A tyrosine sits among the valines and isoleucines of a β-sheet in mannose-specific lectin 3 from Crocus vernus. Its bulb-type lectin domain is the target here, and a 65-residue minibinder is modelled over that tyrosine. Every structure and binding effect below is computed, and none has been measured.

Target sequence: RNVLFSSQVMYDNAQLATRDYSLVMRDDCNLVLTKGSKTNIVWESGTSGRGQHCFMRLGHSGELDITDDRLNTVFVSNTVGQEGDYVLILQINGQAVVYGPAVWST

Starting binder: MSLLEKLKKIFEEKGFEAYVWISDYDGKIKSNLIIIDMNTDGRIMIQIDEKGKIKIQADPFKMKI

Backbone model:
């Protein structure tokens, strides 16, 4: 499984994975992208220890956030698209990318 | 097999990454397809709404993490 759809969440060490890449919502509240091994971190949200029972959610504005069990926001991607359906894909090249509706129509 | 599942299959056979999913947002069921060119990072998103209206978007919203 390498995709997460808008309104879905990841928590409790749930992961997206493809090839030797893994994106993990760790139970220490850190969202971590690794290659090859769990110790080879290529990207992280940097939020280890910042909340309890944190969950990552992809919103209907394309925003990715991490929230603790008191509903405090511990991380936001600070990107906002139009309201719609979005997908987070851990691509086979190791890039984690959010896609969704464009700001203009055809 | 739905139209979008057929398109997913065709594009995968041509070497693209492609994903299909059903979304249920506020009771409105939509079918979605994203096609990704792994070499150029170009992509097309296709959505079919609950009324059967098709929306096609080149260069959809994109955010790299």
């Amino acid at each position: 499984r390498n995709v997460l759809f808008s309104s879905q969440v990841m928590y409790d060490n749930a992961q997206l994975a493809t090839r030797d890449y893994s994106l993990v919502m760790r139970d220490d509240c850190n969202l971590v992208l690794t290659k090859g091994s769990k110790t080879n971190i290529v990207w992280e949200s940097g939020t280890s220890g910042r909340g309890q029972h944190c969950f990552m959610r992809l919103g209907h504005s394309g925003e990715l956030d991490i929230t603790d069990d008191r509903l405090n926001t511990v991380f936001v991607s600070n990107t906002v698209g139009q309201e719609g359906d979005y997908v987070l894909i851990l691509q086979i090249n190791g890039q984690a990318v959010v896609y969704g509706p464009a700001v203009w129509s055809t | 097999m739905s139209l979008l599942e057929k398109l997913k299959k065709i594009f995968e056979e041509k070497g693209f990454e492609a994903y299909v999913w059903i979304s249920d947002y506020d009771g409105k069921i939509k079918s979605n397809l994203i096609i990704i060119d792994m070499n150029t990072d170009g992509r097309i998103m296709i959505q079919i709404d609950e009324k059967g209206k098709i929306k096609i978007q080149a260069d959809p919203f994109k955010m790299k993490i």

The tyrosine is target Y99, flanked by binder I34, I36, R43 and K62. The binder's tail, residues 61 to 65, pairs with the backbone of target A96, V98 and G100, while binder S23, Y25 and Q47 hydrogen-bond to the target's acidic patch at E83 and D85. Each mutant is made from, and compared with, the best design so far, called the template.

Would the I36W/D41T mutant be preferred over the template? No, the template is predicted to bind better. Binder I36 rests against target Y99, while binder D41 has no steady partner. The mutant cannot be placed reliably, so crowding by the tryptophan is only a guess.

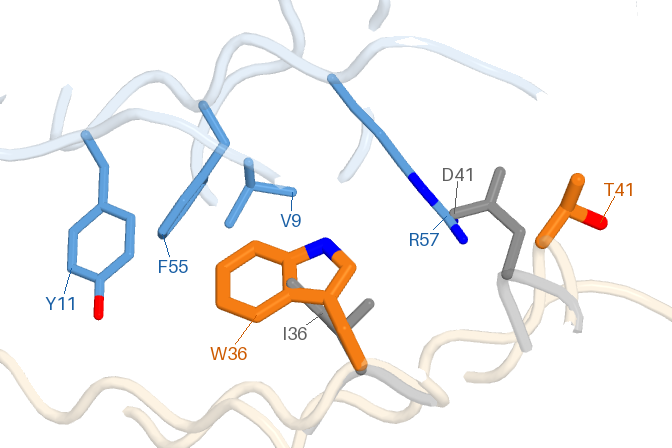
I36W/D41T near target V9, Y11, F55 and R57, with old side chains in gray (overlaid on the new pose), new ones in orange and target residues in blue. Each close-up shows one of several predicted models, with close polar atoms joined by dashes; the text counts only contacts that most of the models share.

Is there any binding penalty from W21Y? None is predicted, and no bonus either. Binder W21 covers target F5 and V87. A tyrosine might serve the same hydrophobic patch, but the mutant's pose is too uncertain to tell, and W21 stays.

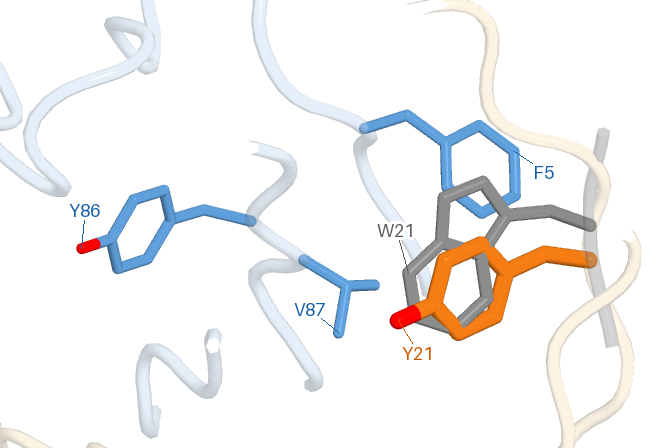
W21Y beside target F5, Y86 and V87.

Does R43V help, hurt or make no difference? It helps greatly in the prediction, and the mutant becomes the template. Both side chains touch target Y99, but with valine in place, binder I34 also reaches target V87 and I89. Trading a long, charged residue for a compact, strand-friendly one plausibly lets the hydrophobic faces settle together.

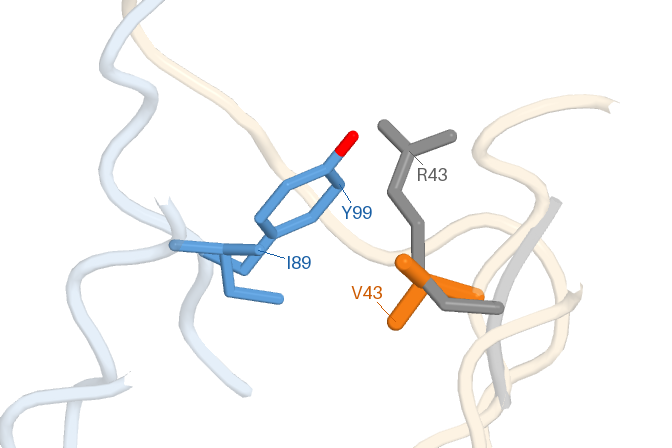
R43V with target I89 and Y99, the old binder overlaid on the new pose.

Would D26N/Q57S engage the target better than the template? No, neither is predicted to bind better, so the template stands. Binder position 26 makes no steady contact either way. Binder S57 exchanges glutamine's contact with target P101 for A102 and a hydrogen bond to W104, but the pose shifts and binder I34 leaves target V87 and I89. The gains and losses may cancel.

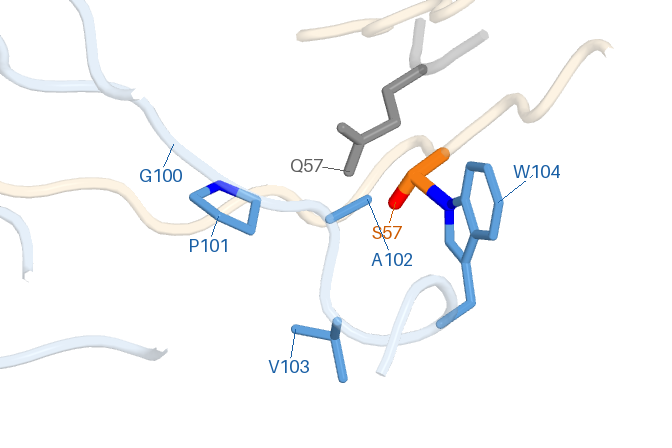
Q57S beside target P101, A102 and W104.

Does D41Y/M63I carry a binding penalty? Probably, by the prediction, so it is set aside. Binder D41 hydrogen-bonds to the backbone of target I92 and N93, whereas tyrosine engages only N93. Binder I63 keeps target T79 but lacks methionine's reach to V80 and Y86. Either loss could matter.

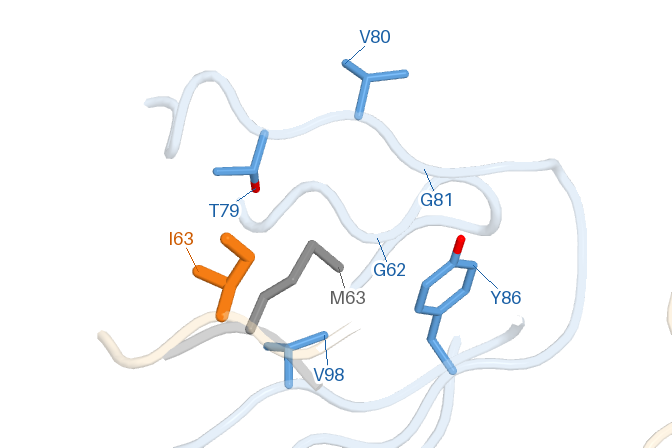
M63I among target T79, V80, Y86 and V98.

How does Q57W/M63F rate: helpful, harmful or neutral? It is predicted to help, and both mutations join the template. Binder W57 extends its position's contact from target P101 to A102. Binder F63 lies against target T79 and V80, giving up Y86 but keeping the backbone bond to V98. Broad rings may bury these surfaces better, though neither mutation can take sole credit.

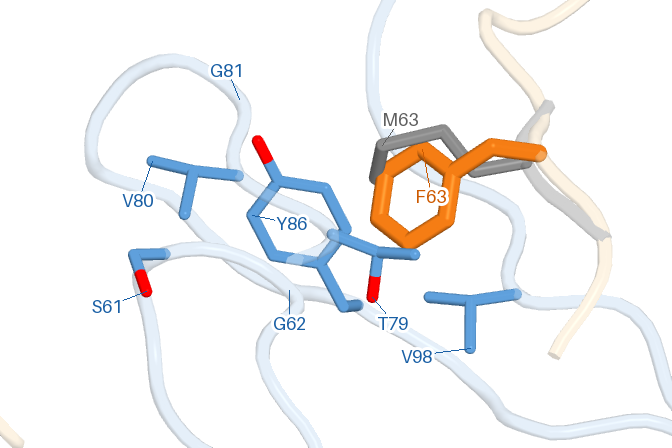
M63F among target T79, V80, Y86 and V98.

Would W57I/F63M be favored over this template? No, the template has the better predicted binding. Binder I57 still touches target P101 and A102, while binder M63 keeps target T79 and trades V80 for S77 and V98. Losing aromatic surface is a plausible cost, but both rings go at once.

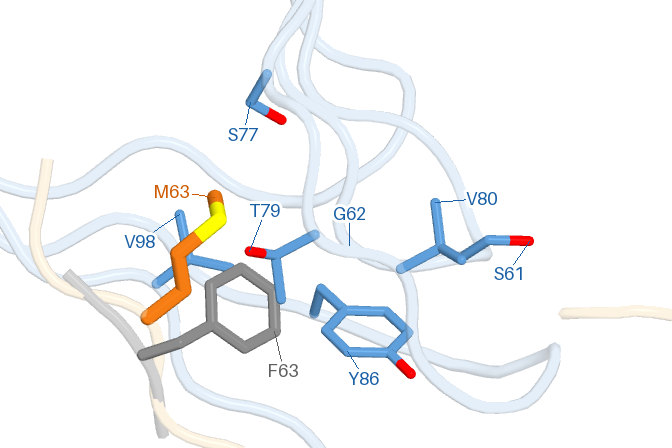
F63M with target S77, T79, V80 and V98.

Any binding penalty from F61P? Yes, a large one is predicted, and the template is unchanged. Binder F61 touches target V103 and makes a backbone hydrogen bond with G100. Proline lies along target V98, Y99 and G100 without that bond. Its rigid ring may disturb the tail's pairing in this particular setting.

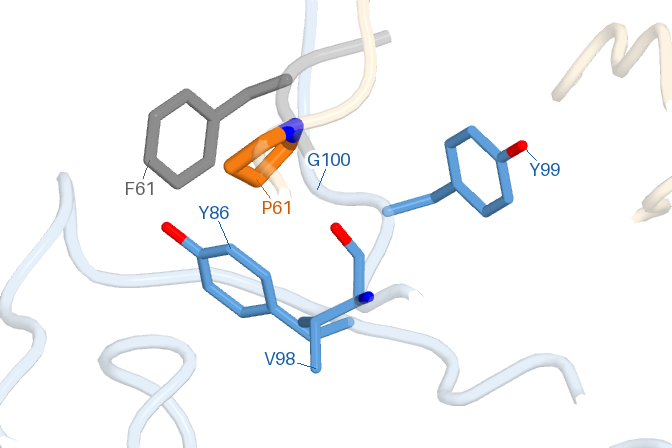
F61P with target V98, Y99 and G100, the old binder overlaid on the new pose.

Is S23D/Y25D/Q47E/F63Y a help, a hindrance or neither? It is a severe hindrance to predicted binding, with no dependable pose. In the template, binder S23 and Q47 hydrogen-bond to target D85, and binder Y25 lies against target E83. Acids at these positions would likely repel that patch. Any effect of binder Y63, replacing the ring against target T79 and V80, cannot be separated out.

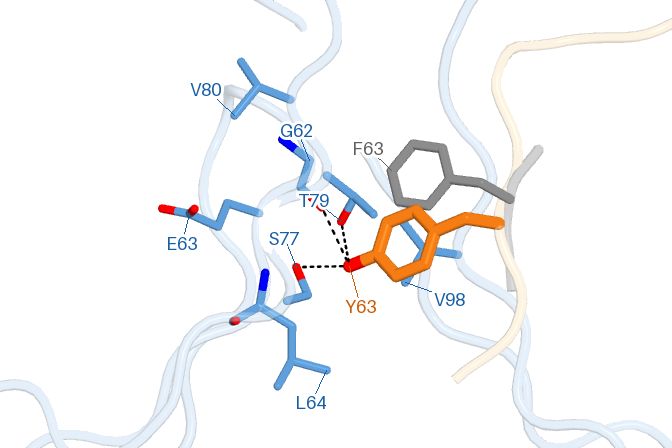
F63Y near target S77, T79, V80 and V98.

Would I44L/W57T be preferred for engaging the target? No, the two designs are predicted to be about level, and the template stays. Binder position 44 has no steady target contact in either, and T57 lets go of target P101 and A102. That the tryptophan seems dispensable hints that F63 mattered more in the earlier pairs.

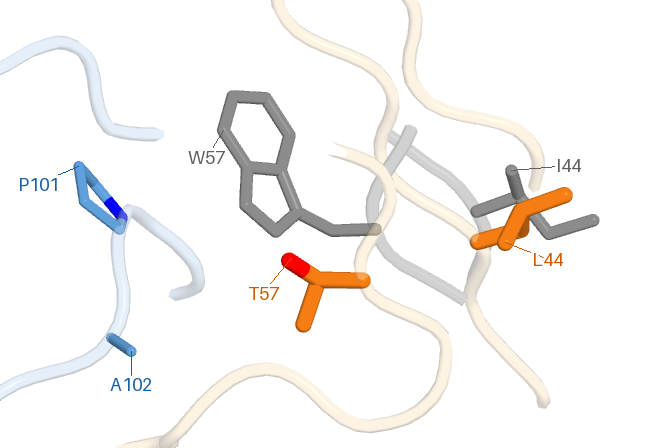
I44L/W57T with target P101 and A102.

Does K64Q/I65V cost any binding? It brings no predicted cost or gain, and is not kept. Binder K64 leans on target Q95, which glutamine only grazes. Binder V65 loses isoleucine's backbone bond to target A96, but still touches that residue and adds target W43, perhaps an even trade.

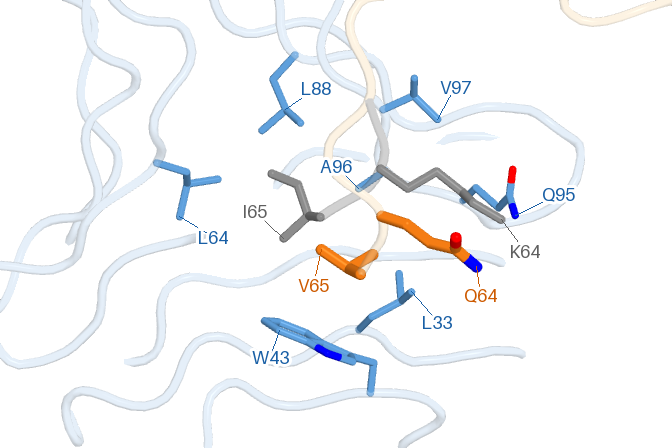
K64Q/I65V near target W43, Q95, A96 and V97.

Does M38Y/K62M help, hurt or leave things level? It hurts badly in the prediction. Binder residue 38 gives up a backbone hydrogen bond to target R19 and moves to Q91, I92 and N93. Binder residue 62 leaves target V97 and Y99 for T79, V80, Y86 and the V98 backbone. That is the usual seat of binder residue 63, suggesting that the tail slips out of register as the pose shifts.

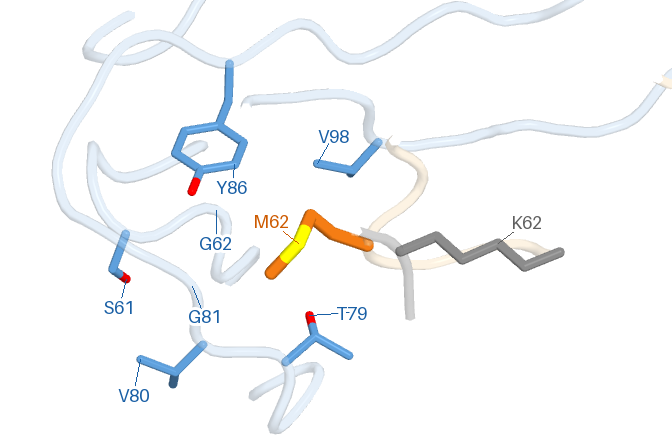
K62M with target T79, V80, Y86 and V98, the old binder overlaid on the new pose.

Would W21Y/V43L be chosen over the template? No, the template is predicted to bind far better. Binder Y21 keeps target F5 and adds V87, and binder L43 still meets target Y99, yet the whole binder shifts. Since W21Y alone is neutral in the starting design, suspicion falls on leucine, which may fit less neatly than valine.

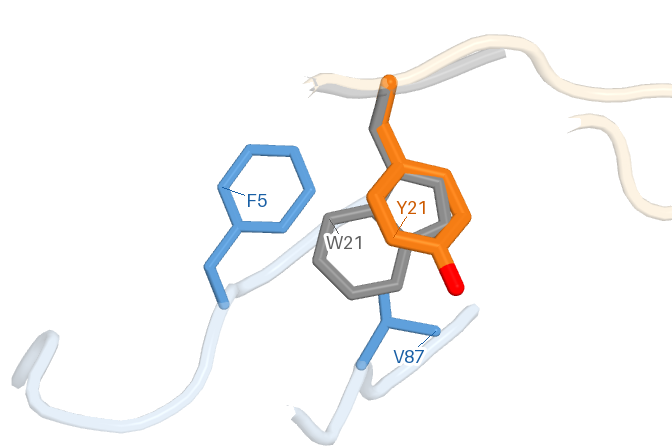
W21Y with target F5 and V87, the old binder overlaid on the new pose.

Is there a binding penalty for D26K? None is predicted, nor any bonus, so the template holds. Where aspartate has no steady partner, binder K26 forms a salt bridge with target E83. Exposed salt bridges often earn little, because water already satisfies both charges.

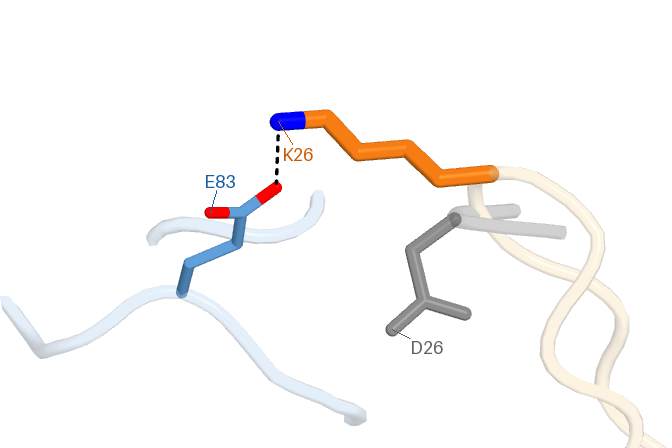
D26K beside target E83.

How does F63R rate: better, worse or the same? Predicted binding is worse. Binder R63 keeps target T79 and the V98 backbone bond and adds a hydrogen bond to the N78 backbone, but loses phenylalanine's contact with V80. This spot seems to suit a hydrophobic side chain better than a charged one.

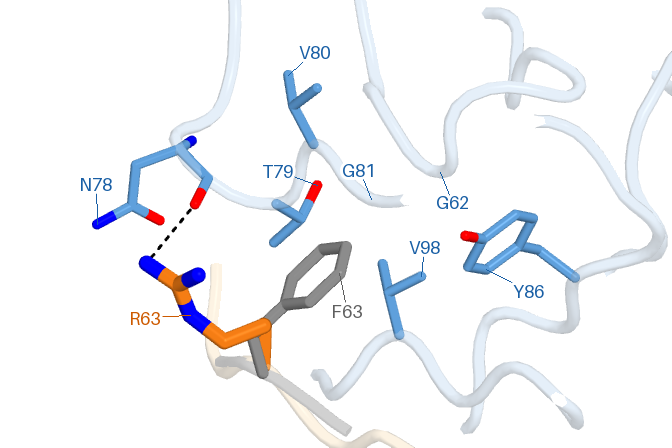
F63R among target N78, T79, V80 and V98.

Would D26K/M45W/F61P/F63M be preferred over the template? Yes, it is predicted to bind slightly better, and all four mutations carry forward. Binder W45 keeps methionine's contact with target Y99 and spreads to D85, Y86, V87 and P101. Binder K26 pairs with target E83, while binder M63 holds target T79 but loses V80. Binder P61 now preserves the backbone bond with target G100, so proline's cost appears to depend on context. The broad tryptophan may offset losses elsewhere, though this mutant does not isolate it.

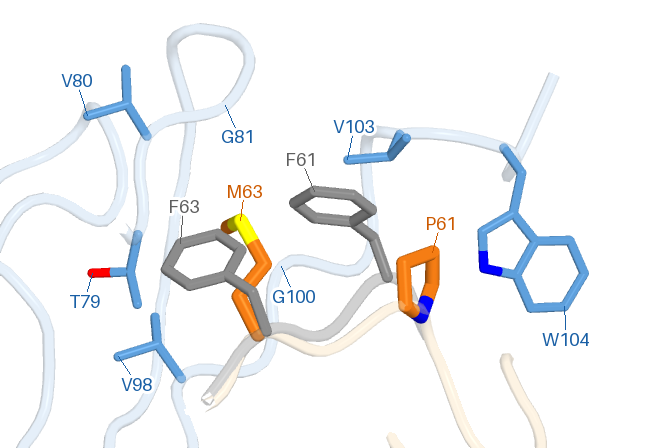
F61P/F63M with target T79, V98, G100, V103 and W104.

Any binding penalty from E17K/K30R? None: it is a predicted bonus, and this becomes the template. Binder K30 only brushes target D85, whereas arginine forms a salt bridge with it. Binder position 17 goes from no steady contact to a glancing one with target N2. The bridge is the likelier explanation, although the two mutations arrive together.

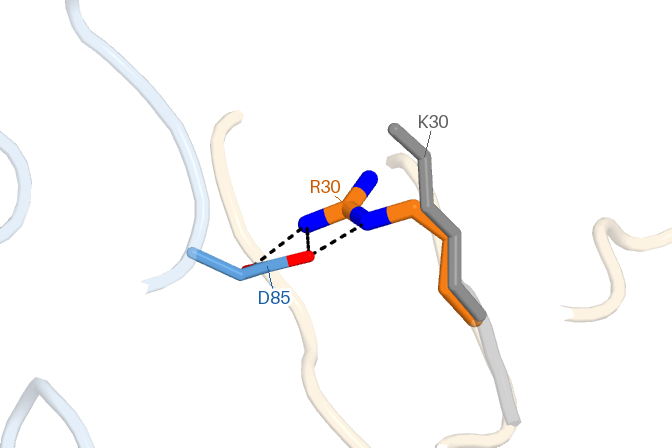
K30R beside target D85.

Is W45Y helpful, harmful or neutral? It is harmful to predicted binding, so W45 stays. The binder's tryptophan spans target D85, Y86, V87, Y99 and G100, while tyrosine reaches only P101. The bridge from binder K26 to target E83 also goes. The larger double ring seems to fill this space better.

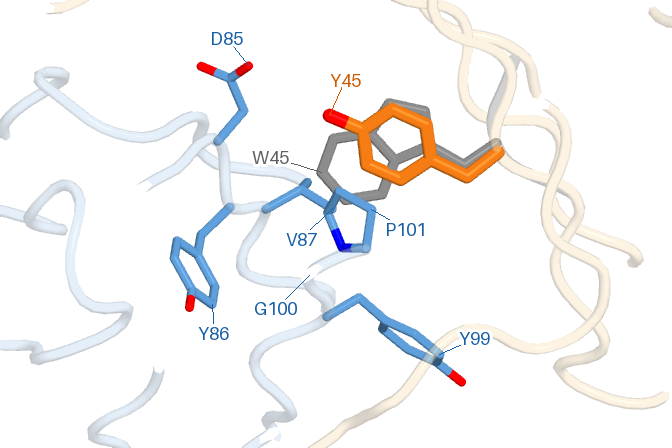
W45Y among target D85, Y86, V87, Y99, G100 and P101.

Would V43W engage the target better than the template? No, its predicted binding is far worse. The new tryptophan keeps valine's contact with target Y99 and adds I89, but the pose shifts. Binder W45 comes off target Y99, and binder P61 loses its bond to target G100. The extra bulk appears to wedge the surrounding interface apart.

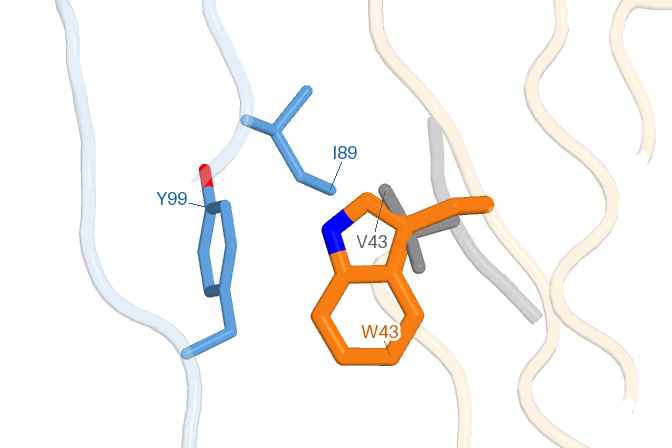
V43W with target I89 and Y99, the old binder overlaid on the new pose.

The best design overall carries E17K/D26K/K30R/R43V/M45W/Q57W/F61P, with position 63 back at methionine. It is predicted to bind far better than the start, and its interface is modelled with confidence.

Final binder: MSLLEKLKKIFEEKGFKAYVWISDYKGKIRSNLIIIDMNTDGVIWIQIDEKGKIKIWADPPKMKI

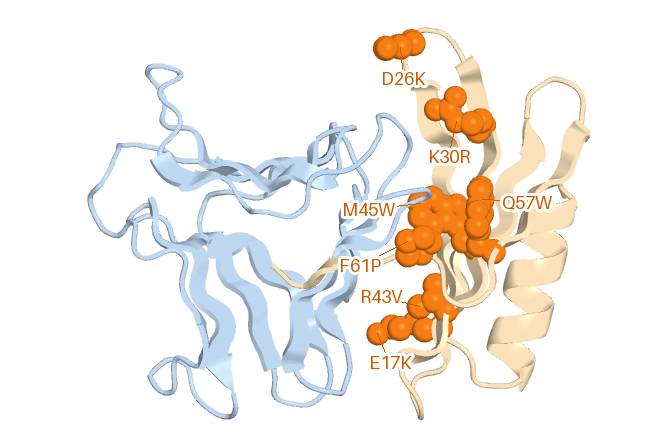
The final complex, with the target in pale blue, the binder in pale orange and side chains that differ from the start as orange spheres.

Around target Y99, the predictions favor a small hydrophobic residue beside a large one: valine at binder position 43 and tryptophan at 45. Arginine, tryptophan and probably leucine do poorly at 43, and tyrosine falls short at 45. Facing target E83 and D85, they favor neutral hydrogen-bonding residues at binder 23, 25 and 47, probably with arginine at 30. A cluster of acids there is best avoided, though an added salt bridge, as from binder K26, need not bring a gain.

Along the target's A96 to G100 stretch, the predictions favor a binder tail that pairs in register, with lysine retained at 62 and phenylalanine or methionine at 63 in preference to arginine. Proline at 61 is a risk, tolerated here only when the bond to target G100 survives, while binder positions 57, 64 and 65 look more forgiving. Throughout, the favored side chains fill the available space without pushing the rest of the binder out of place.